Designing a minibinder against the heme carrier HutX

The target is HutX, a cytosolic carrier protein involved in heme utilization in Gammaproteobacteria. The sequence used here may cover just one domain.

Target sequence: MTQPQLSLPGSDAKALMQLLATWDNTTTIVLHGGCVFEFKGPFPAGKEGEGYFNLDGPVPGFHGHIRLDAVDHIYLQSRQHRGRDSHAFCFQDKQGDNIFKVFLGRDSNGQLLESQLKTYLNIRDTLSLPNTGADQ

The site combines two regions of the target. One runs from strand residues L8 and P9 into a helical stretch from S11 to T22. The other is a helix from K118 to L127, followed by a loop containing L129, P130 and N131.

The binder is a 92-residue minibinder with this starting sequence: GTIVKLASEPSYNKKGELLLADFFAVNRGDVHTLKIVVSDAEEVGGKVVKGKRKKVSEEELGDIFMEHKAQIMLLFRIAVRRLKEIAAAARQ

Predicted starting complex, target first:
Amino acid sequence: MTQPQLSLPGSDAKALMQLLATWDNTTTIVLHGGCVFEFKGPFPAGKEGEGYFNLDGPVPGFHGHIRLDAVDHIYLQSRQHRGRDSHAFCFQDKQGDNIFKVFLGRDSNGQLLESQLKTYLNIRDTLSLPNTGADQ
Amino acid sequence: GTIVKLASEPSYNKKGELLLADFFAVNRGDVHTLKIVVSDAEEVGGKVVKGKRKKVSEEELGDIFMEHKAQIMLLFRIAVRRLKEIAAAARQ
Repeated sequence: MTQPQLSLPGSDAKALMQLLATWDNTTTIVLHGGCVFEFKGPFPAGKEGEGYFNLDGPVPGFHGHIRLDAVDHIYLQSRQHRGRDSHAFCFQDKQGDNIFKVFLGRDSNGQLLESQLKTYLNIRDTLSLPNTGADQ
Repeated sequence: GTIVKLASEPSYNKKGELLLADFFAVNRGDVHTLKIVVSDAEEVGGKVVKGKRKKVSEEELGDIFMEHKAQIMLLFRIAVRRLKEIAAAARQ
């Protein structure tokens, strides 16, 4: 059983993407049919219209339309990858399958950008209010 | 209802860049501090350096809010929802 409190409801998807659009360096991964497409750089700005959040940028090479009612929840994924911490917002459908993921960006030394990391942790900690005391 | 207001004087790094601005989310007497991180911390010797607190005018506060609105609004949405859930659970 997953930890539901580590997820935002799909109704937060627009607000989250508005935050992501302030981040100059991310990696967005689109997963489909066993294929993975990666977009590195700024997350595009967008506007809601006709049931979509329309990623219009300007971000060269990255444009799209996110059907808002397809996003059931956004899972906060934290894991180790090649000995380094990795954090992502996983936009998932009702079946729990990934529609796309947005990974926190890194500097030229491969370190997570501090402002993005602290923001991610603030979101996670706010989702956990009050602290459940899993250790007690 | 629910109110968001500045919790403390914002802090700034040595370059004068805003480092931190805290807000309160208040719902029916319950208070939670929203910690808004608005720039990368300056590192000295691999350690994060604390910023300096400054008083700000109403105009400066409005500028901080508007510049970081997306982060503030998302954290506010989450905090308000959680405070409402906690209040509802406490009544059972």

At the outset, the binder mainly uses its helix 1, where A70, L74, L75 and I78 supply nonpolar contacts and Q71, R77, R81 and R82 make polar ones. All structures and binding outcomes here are computed, not measured. Each trial modifies the running best, initially the starting design, and is compared with it.

The first trial, V37D/D40R, leaves predicted binding about the same. Both positions lie on binder strand 3. V37 rests against the target's K118, whereas D37 makes a backbone hydrogen bond to N122. D40 lies against the target's E114, and R40 forms a salt bridge with it. Such exposed polar contacts may gain little over contact with water. Neither substitution is kept.

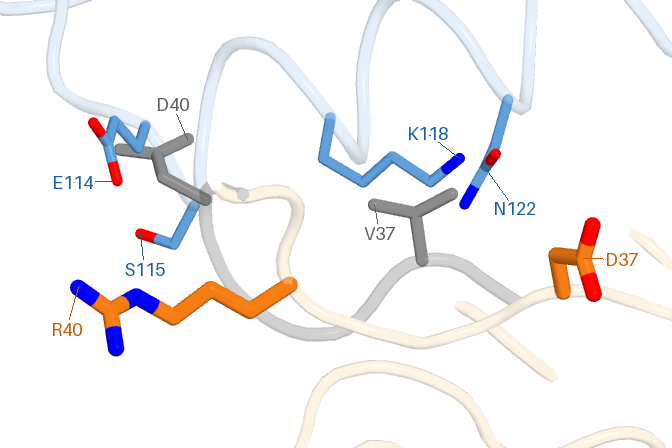
V37D/D40R near target E114, K118 and N122, with the old binder laid onto the new pose, old side chains gray, new ones orange and target residues blue. The close-ups each come from a single predicted structure, whose polar contacts are dashed; the text counts only contacts that most of the models share.

With L75Y, on binder helix 1, the modelled interaction gets stronger. Tyrosine retains leucine's packing against target N122 and I123, and also reaches T119, touching it and forming a hydrogen bond. The pose shifts as well. Binder Q71 stops packing against T119, while binder strand 1 joins the interface: V4 meets target L129, S8 makes a backbone hydrogen bond to K118, and E9 forms a salt bridge with K118. The gain could come from the tyrosine, the new pose or both. This design becomes the running best.

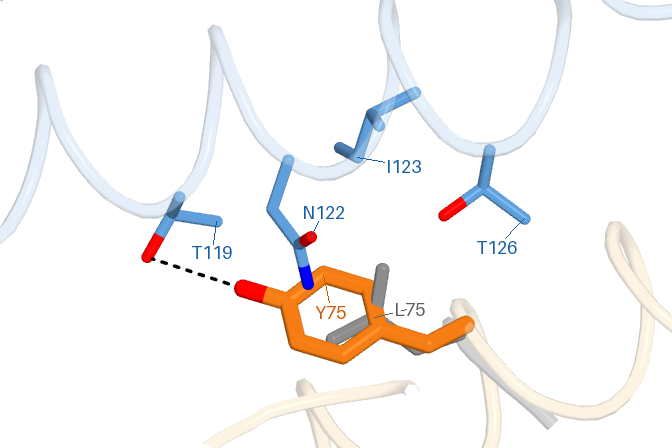
L75Y beside target T119, N122, I123 and T126.

A70P, earlier in the same helix, is computed to be favorable. Alanine touches only target L19, while proline reaches both L19 and T22. Binder Q71 trades its hydrogen bond to T119 for contact with L19. Proline often disrupts helices, but here its ring plausibly covers more of a partly nonpolar patch. The substitution is carried forward.

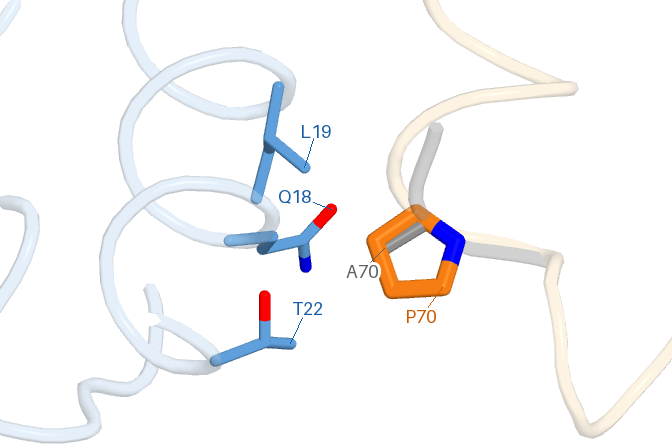
A70P beside target Q18, L19 and T22.

Next, D40E/Y75L outperforms the running best in silico. In the current pose, neither acid at binder position 40 keeps in touch with the target. Y75, by now hydrogen-bonded to target N122, gives way to the original leucine, which packs against N122 and I123. Binder Q71 leaves L19, settles against T119 and takes up a hydrogen bond to N122. The smaller leucine may make room for Q71, although the two substitutions are not tested separately. Both enter the running best, and the strand 1 contacts survive without tyrosine.

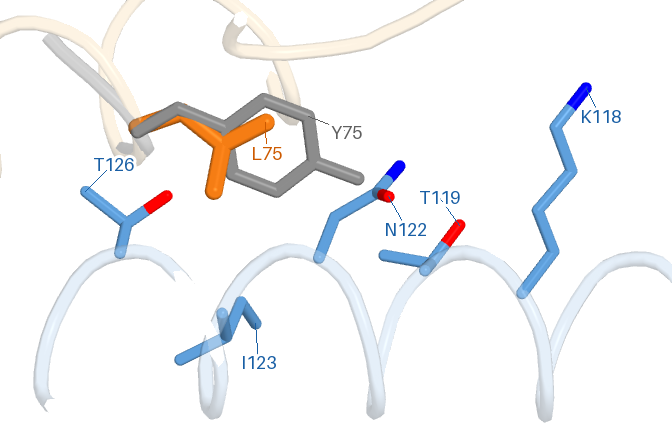
Y75L beside target K118, T119, N122, I123 and T126.

R82F is predicted to weaken binding greatly. Binder R82, farther along helix 1, packs against target L127 and L129 and hydrogen-bonds to the backbone of both. Phenylalanine keeps only the contact with L129. Backbone carbonyls at the end of a helix are natural partners for a positively charged hydrogen-bond donor, which likely explains why an aromatic ring is a poor replacement. Arginine stays.

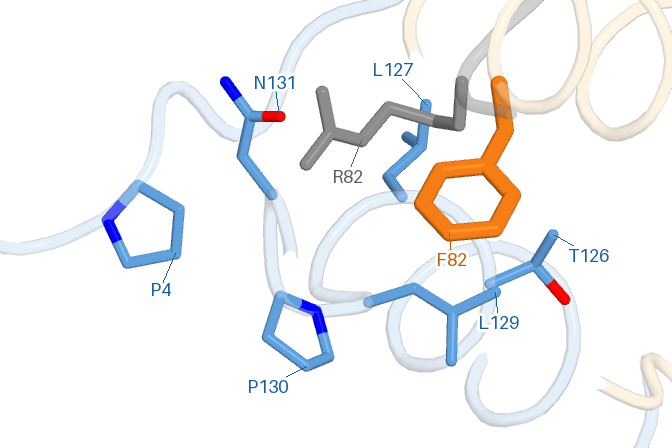
R82F near target T126, L127, L129 and P130.

R77I makes no appreciable difference in silico. On binder helix 1, R77 forms a salt bridge with target D12 and a hydrogen bond to the S11 backbone. Isoleucine merely grazes D12, while binder I86 gains contact with L129. The lost bonds appear dispensable, perhaps because binder R81 also pairs with D12. The running best is unchanged.

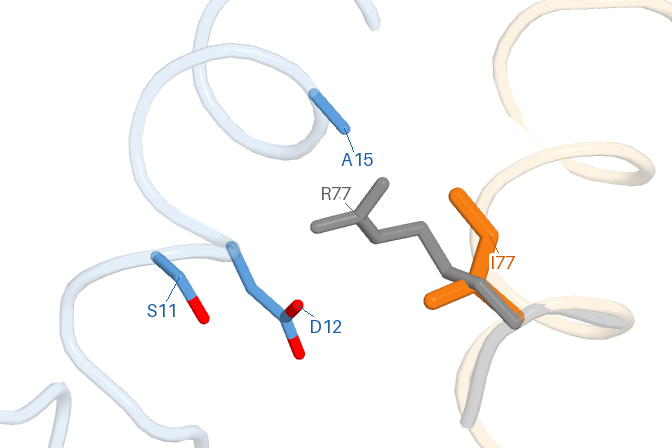
R77I beside target S11, D12 and A15.

The pair E9K/R82A is computed to be strongly unfavorable and is discarded. Binder K9 puts a like charge where E9 paired with target K118, and loses contact. A82 touches P130 but gives up arginine's hold on L127 and L129. Also gone are the binder's hydrogen bonds from S8 to K118 and Q71 to N122, and its I86 contact with N131. Losing R82 could be explanation enough, so the cost of E9K is unknown.

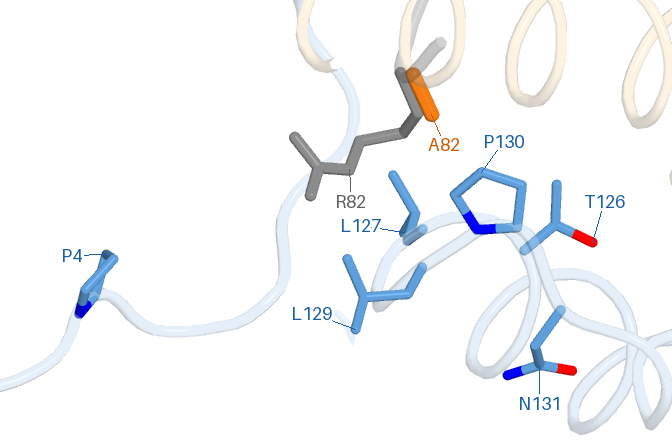
R82A near target T126, L127, L129 and P130.

With S8R, on binder strand 1, the modelled interaction holds steady. Both residues hydrogen-bond to target K118 through the backbone, so the side chain seems to matter little. Serine is retained.

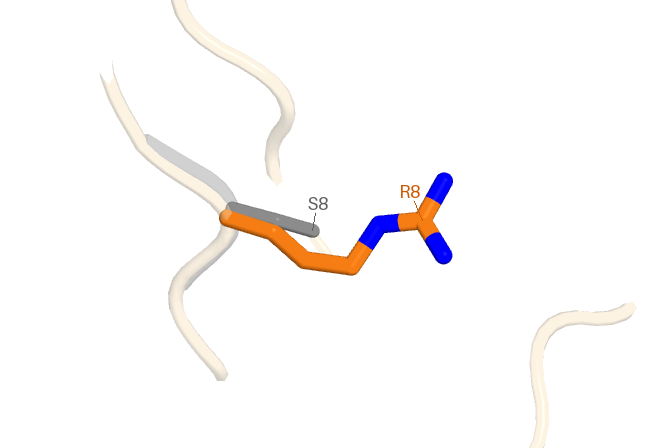
S8R, with no target residue close enough to be drawn.

M66Q is also computed to be neutral and is not adopted. Neither side chain at this position on binder helix 1 makes lasting contact with the target. Binder I86 switches from target N131 to L129, with no evident consequence.

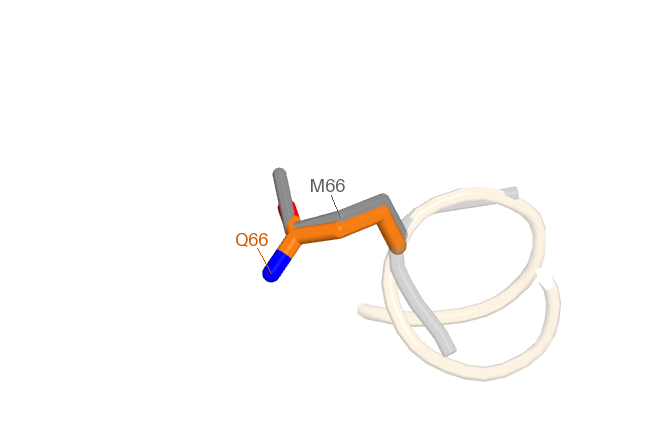
M66Q, with no target residue near enough to appear.

R82I underperforms by a wide margin in silico. Isoleucine packs against target L127 but cannot replace the backbone hydrogen bonds, and it loses L129. The binder's strand 1 contacts through V4, S8 and E9 disappear too, suggesting that R82 helps hold the wider pose. The substitution is dropped.

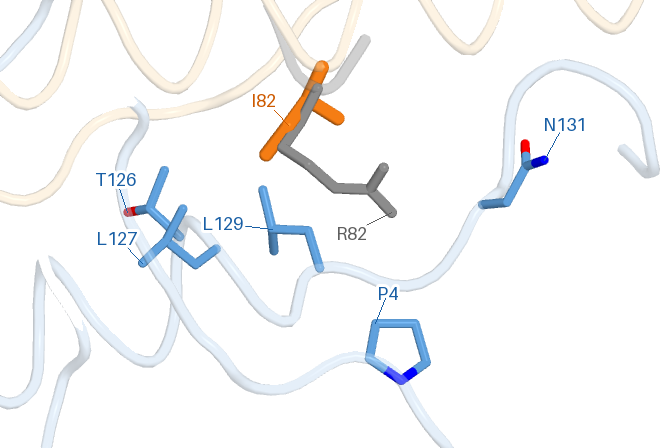
R82I near target T126, L127, L129 and N131.

A79S/R81V, both on binder helix 1, is predicted to weaken binding. Position 79 sits at the fringe, brushing target T126 as either residue and L129 only as alanine. R81 lies against target P9 and forms a salt bridge with D12, and the short valine does neither. The binder also loses its P70 contact with T22, R77 bond to S11 and I86 contact with N131. Removing R81 is the likelier cause, though it is not isolated. The pair is set aside.

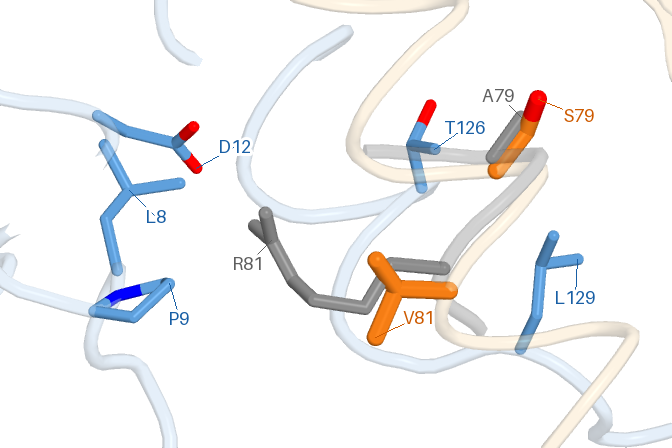
A79S/R81V near target L8, P9, D12, T126 and L129.

Under I78A/R82M, the modelled interaction gets much weaker, and neither substitution is kept. Binder I78, on helix 1, nestles among target L8, T126 and L127, which alanine can scarcely reach. M82 preserves packing against L127 and L129 but lacks the hydrogen bonds. Binder P70 and I86 also let go of T22 and N131, respectively. Both lost packing and lost hydrogen bonds could contribute.

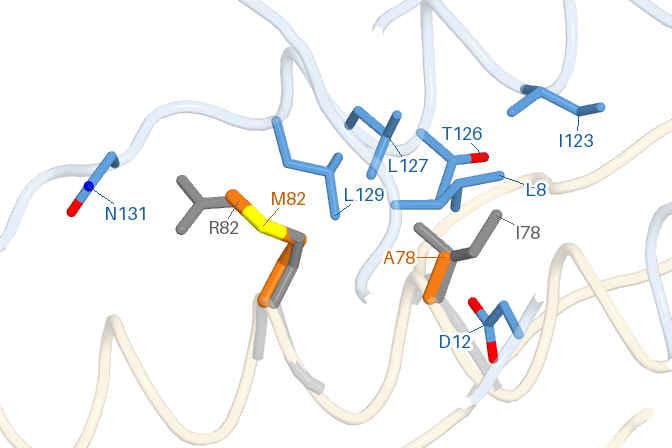
I78A/R82M near target L8, I123, T126, L127 and L129.

L6N/R81K is computed to be highly unfavorable. On binder strand 1, L6 only skims target N122 and T126, while N6 gains a backbone hydrogen bond to N122. K81 keeps its positive charge, yet loses the salt bridge with D12 and has just slight contact with P9. Arginine's reach and broad charged tip may be needed here, but L6N could share the blame. The running best stands.

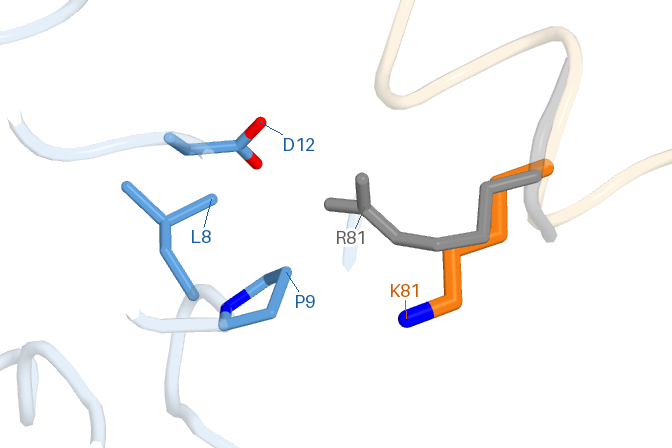
R81K near target L8, P9 and D12.

R82K performs about as well as the running best in silico. Lysine retains a hydrogen bond to the target's L127 backbone and packs against L129. Set beside phenylalanine and isoleucine, this suggests that a long, positively charged donor is what the position needs. With no predicted gain, arginine remains.

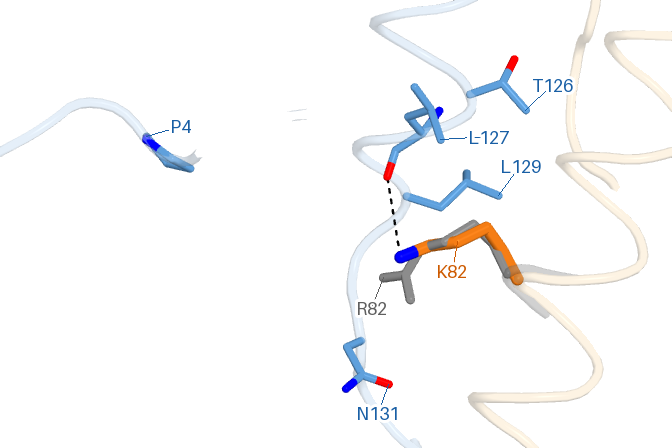
R82K near target T126, L127, L129 and N131.

I86S leaves the modelled interaction essentially level. Late in binder helix 1, isoleucine's packing against target N131 becomes a serine hydrogen bond to the same residue. This edge of the site seems to accept either chemistry, and I86 is kept.

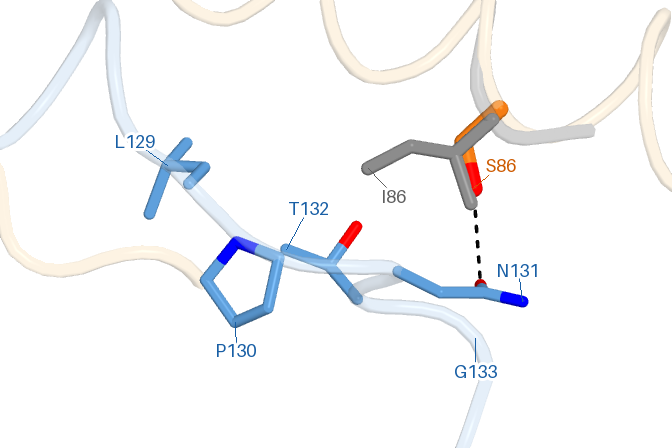
I86S near target L129, P130 and N131.

L75A/R82E is predicted to weaken binding sharply. Binder A75 loses target N122 and I123 and only brushes T126, and binder Q71 loses its bond to N122. E82 still touches L129, but its carboxylate cannot donate hydrogen bonds to backbone carbonyls and may repel them. The separate costs are unresolved, and the pair is discarded.

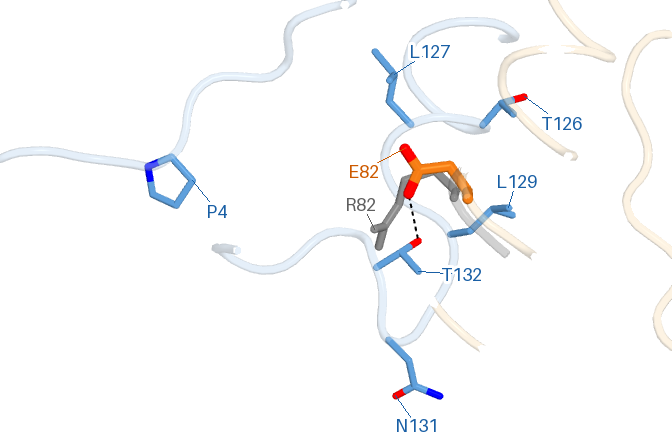
R82E near target T126, L127, L129 and N131.

I78W badly underperforms in silico. Where binder I78 fits against target L8, T126 and L127, the tryptophan design yields no reliable model of the complex. The ring may be too large for this space, but there are no trustworthy contacts to confirm that. Isoleucine stays.

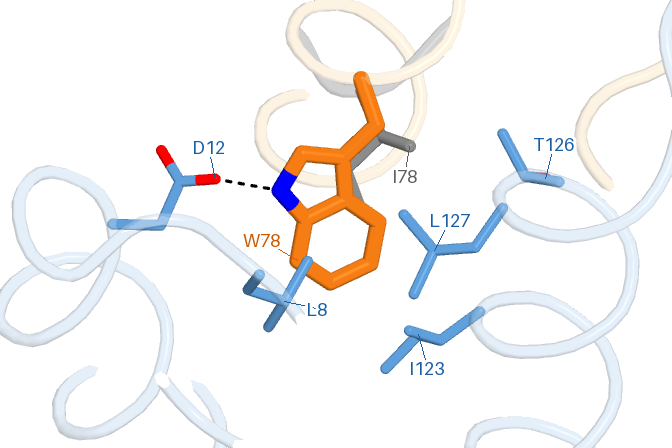
I78W near target L8, D12, I123, T126 and L127.

With L74I, on binder helix 1, predicted binding hardly moves. Leucine touches target D12, L16 and I123, while isoleucine touches A15 and L16. A similarly sized nonpolar group that still meets L16 appears sufficient. The running best keeps leucine.

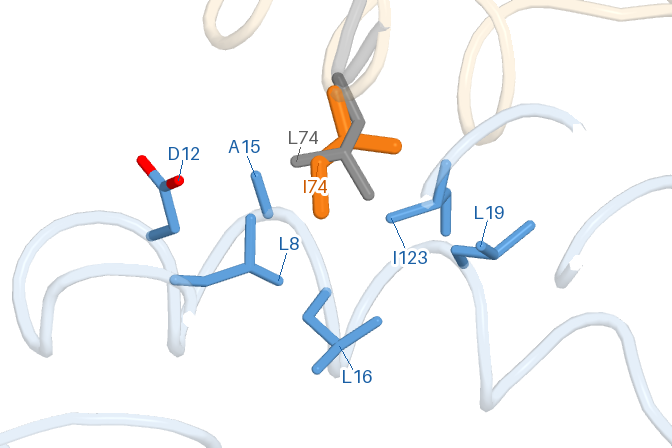
L74I near target D12, A15, L16 and I123.

L75F makes the modelled interaction far weaker and is not adopted. Phenylalanine keeps target N122 and I123 and adds T119, while binder L74 gains A15 and L19 and binder I78 gains I123. However, binder Q71 loses both its packing against T119 and its hydrogen bond to N122. The ring may displace Q71 without offering a polar replacement, as tyrosine's hydroxyl can. The contacts do not fully explain the size of the drop.

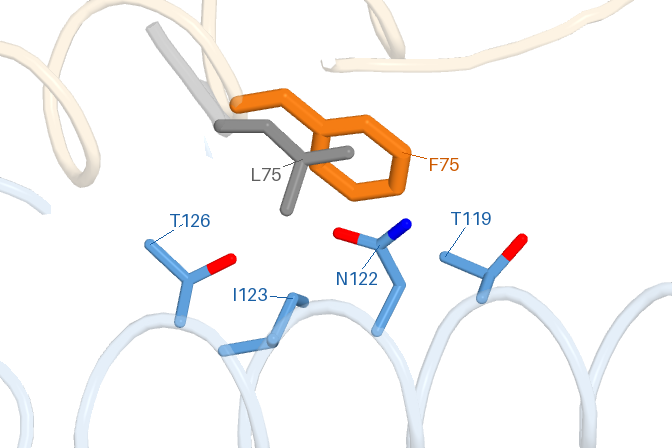
L75F beside target T119, N122, I123 and T126.

The best design overall comes from the D40E/Y75L trial. It has a confidently modelled interface and is predicted to bind far more strongly than the starting design. Because position 75 returns to leucine, it differs from the start only by D40E/A70P.

Final sequence: GTIVKLASEPSYNKKGELLLADFFAVNRGDVHTLKIVVSEAEEVGGKVVKGKRKKVSEEELGDIFMEHKPQIMLLFRIAVRRLKEIAAAARQ

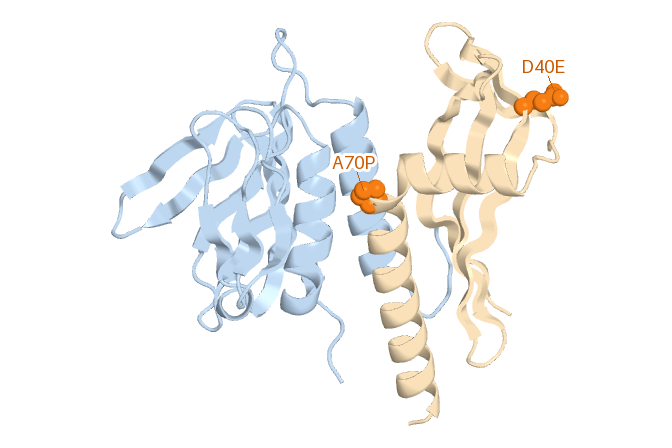
The final complex, with the target pale blue, the binder pale orange and side chains that differ from the start as orange spheres.

For this target, the predictions favor a binder helix with a closely fitted nonpolar face: proline at 70 against target L19 and T22, leucine or isoleucine at 74 against L16, leucine at 75 against N122 and I123, and isoleucine at 78 against L8, T126 and L127. Tyrosine at 75 helps in an earlier pose, but phenylalanine there and tryptophan at 78 are best avoided, and designs with alanine at either position fare poorly, albeit alongside a second substitution.

The clearest preference is for arginine or lysine at binder position 82, hydrogen-bonding to the target backbone around L127. Every design with a nonpolar or acidic residue there is predicted to bind much more weakly. Arginine at 81, facing target P9 and D12, also looks worth preserving, though the evidence comes from paired substitutions. Binder Q71 against T119 and N122, and strand 1 against K118 and L129, complete the favored pose, while binder positions 8, 66, 77 and 86 tolerate the replacements tried.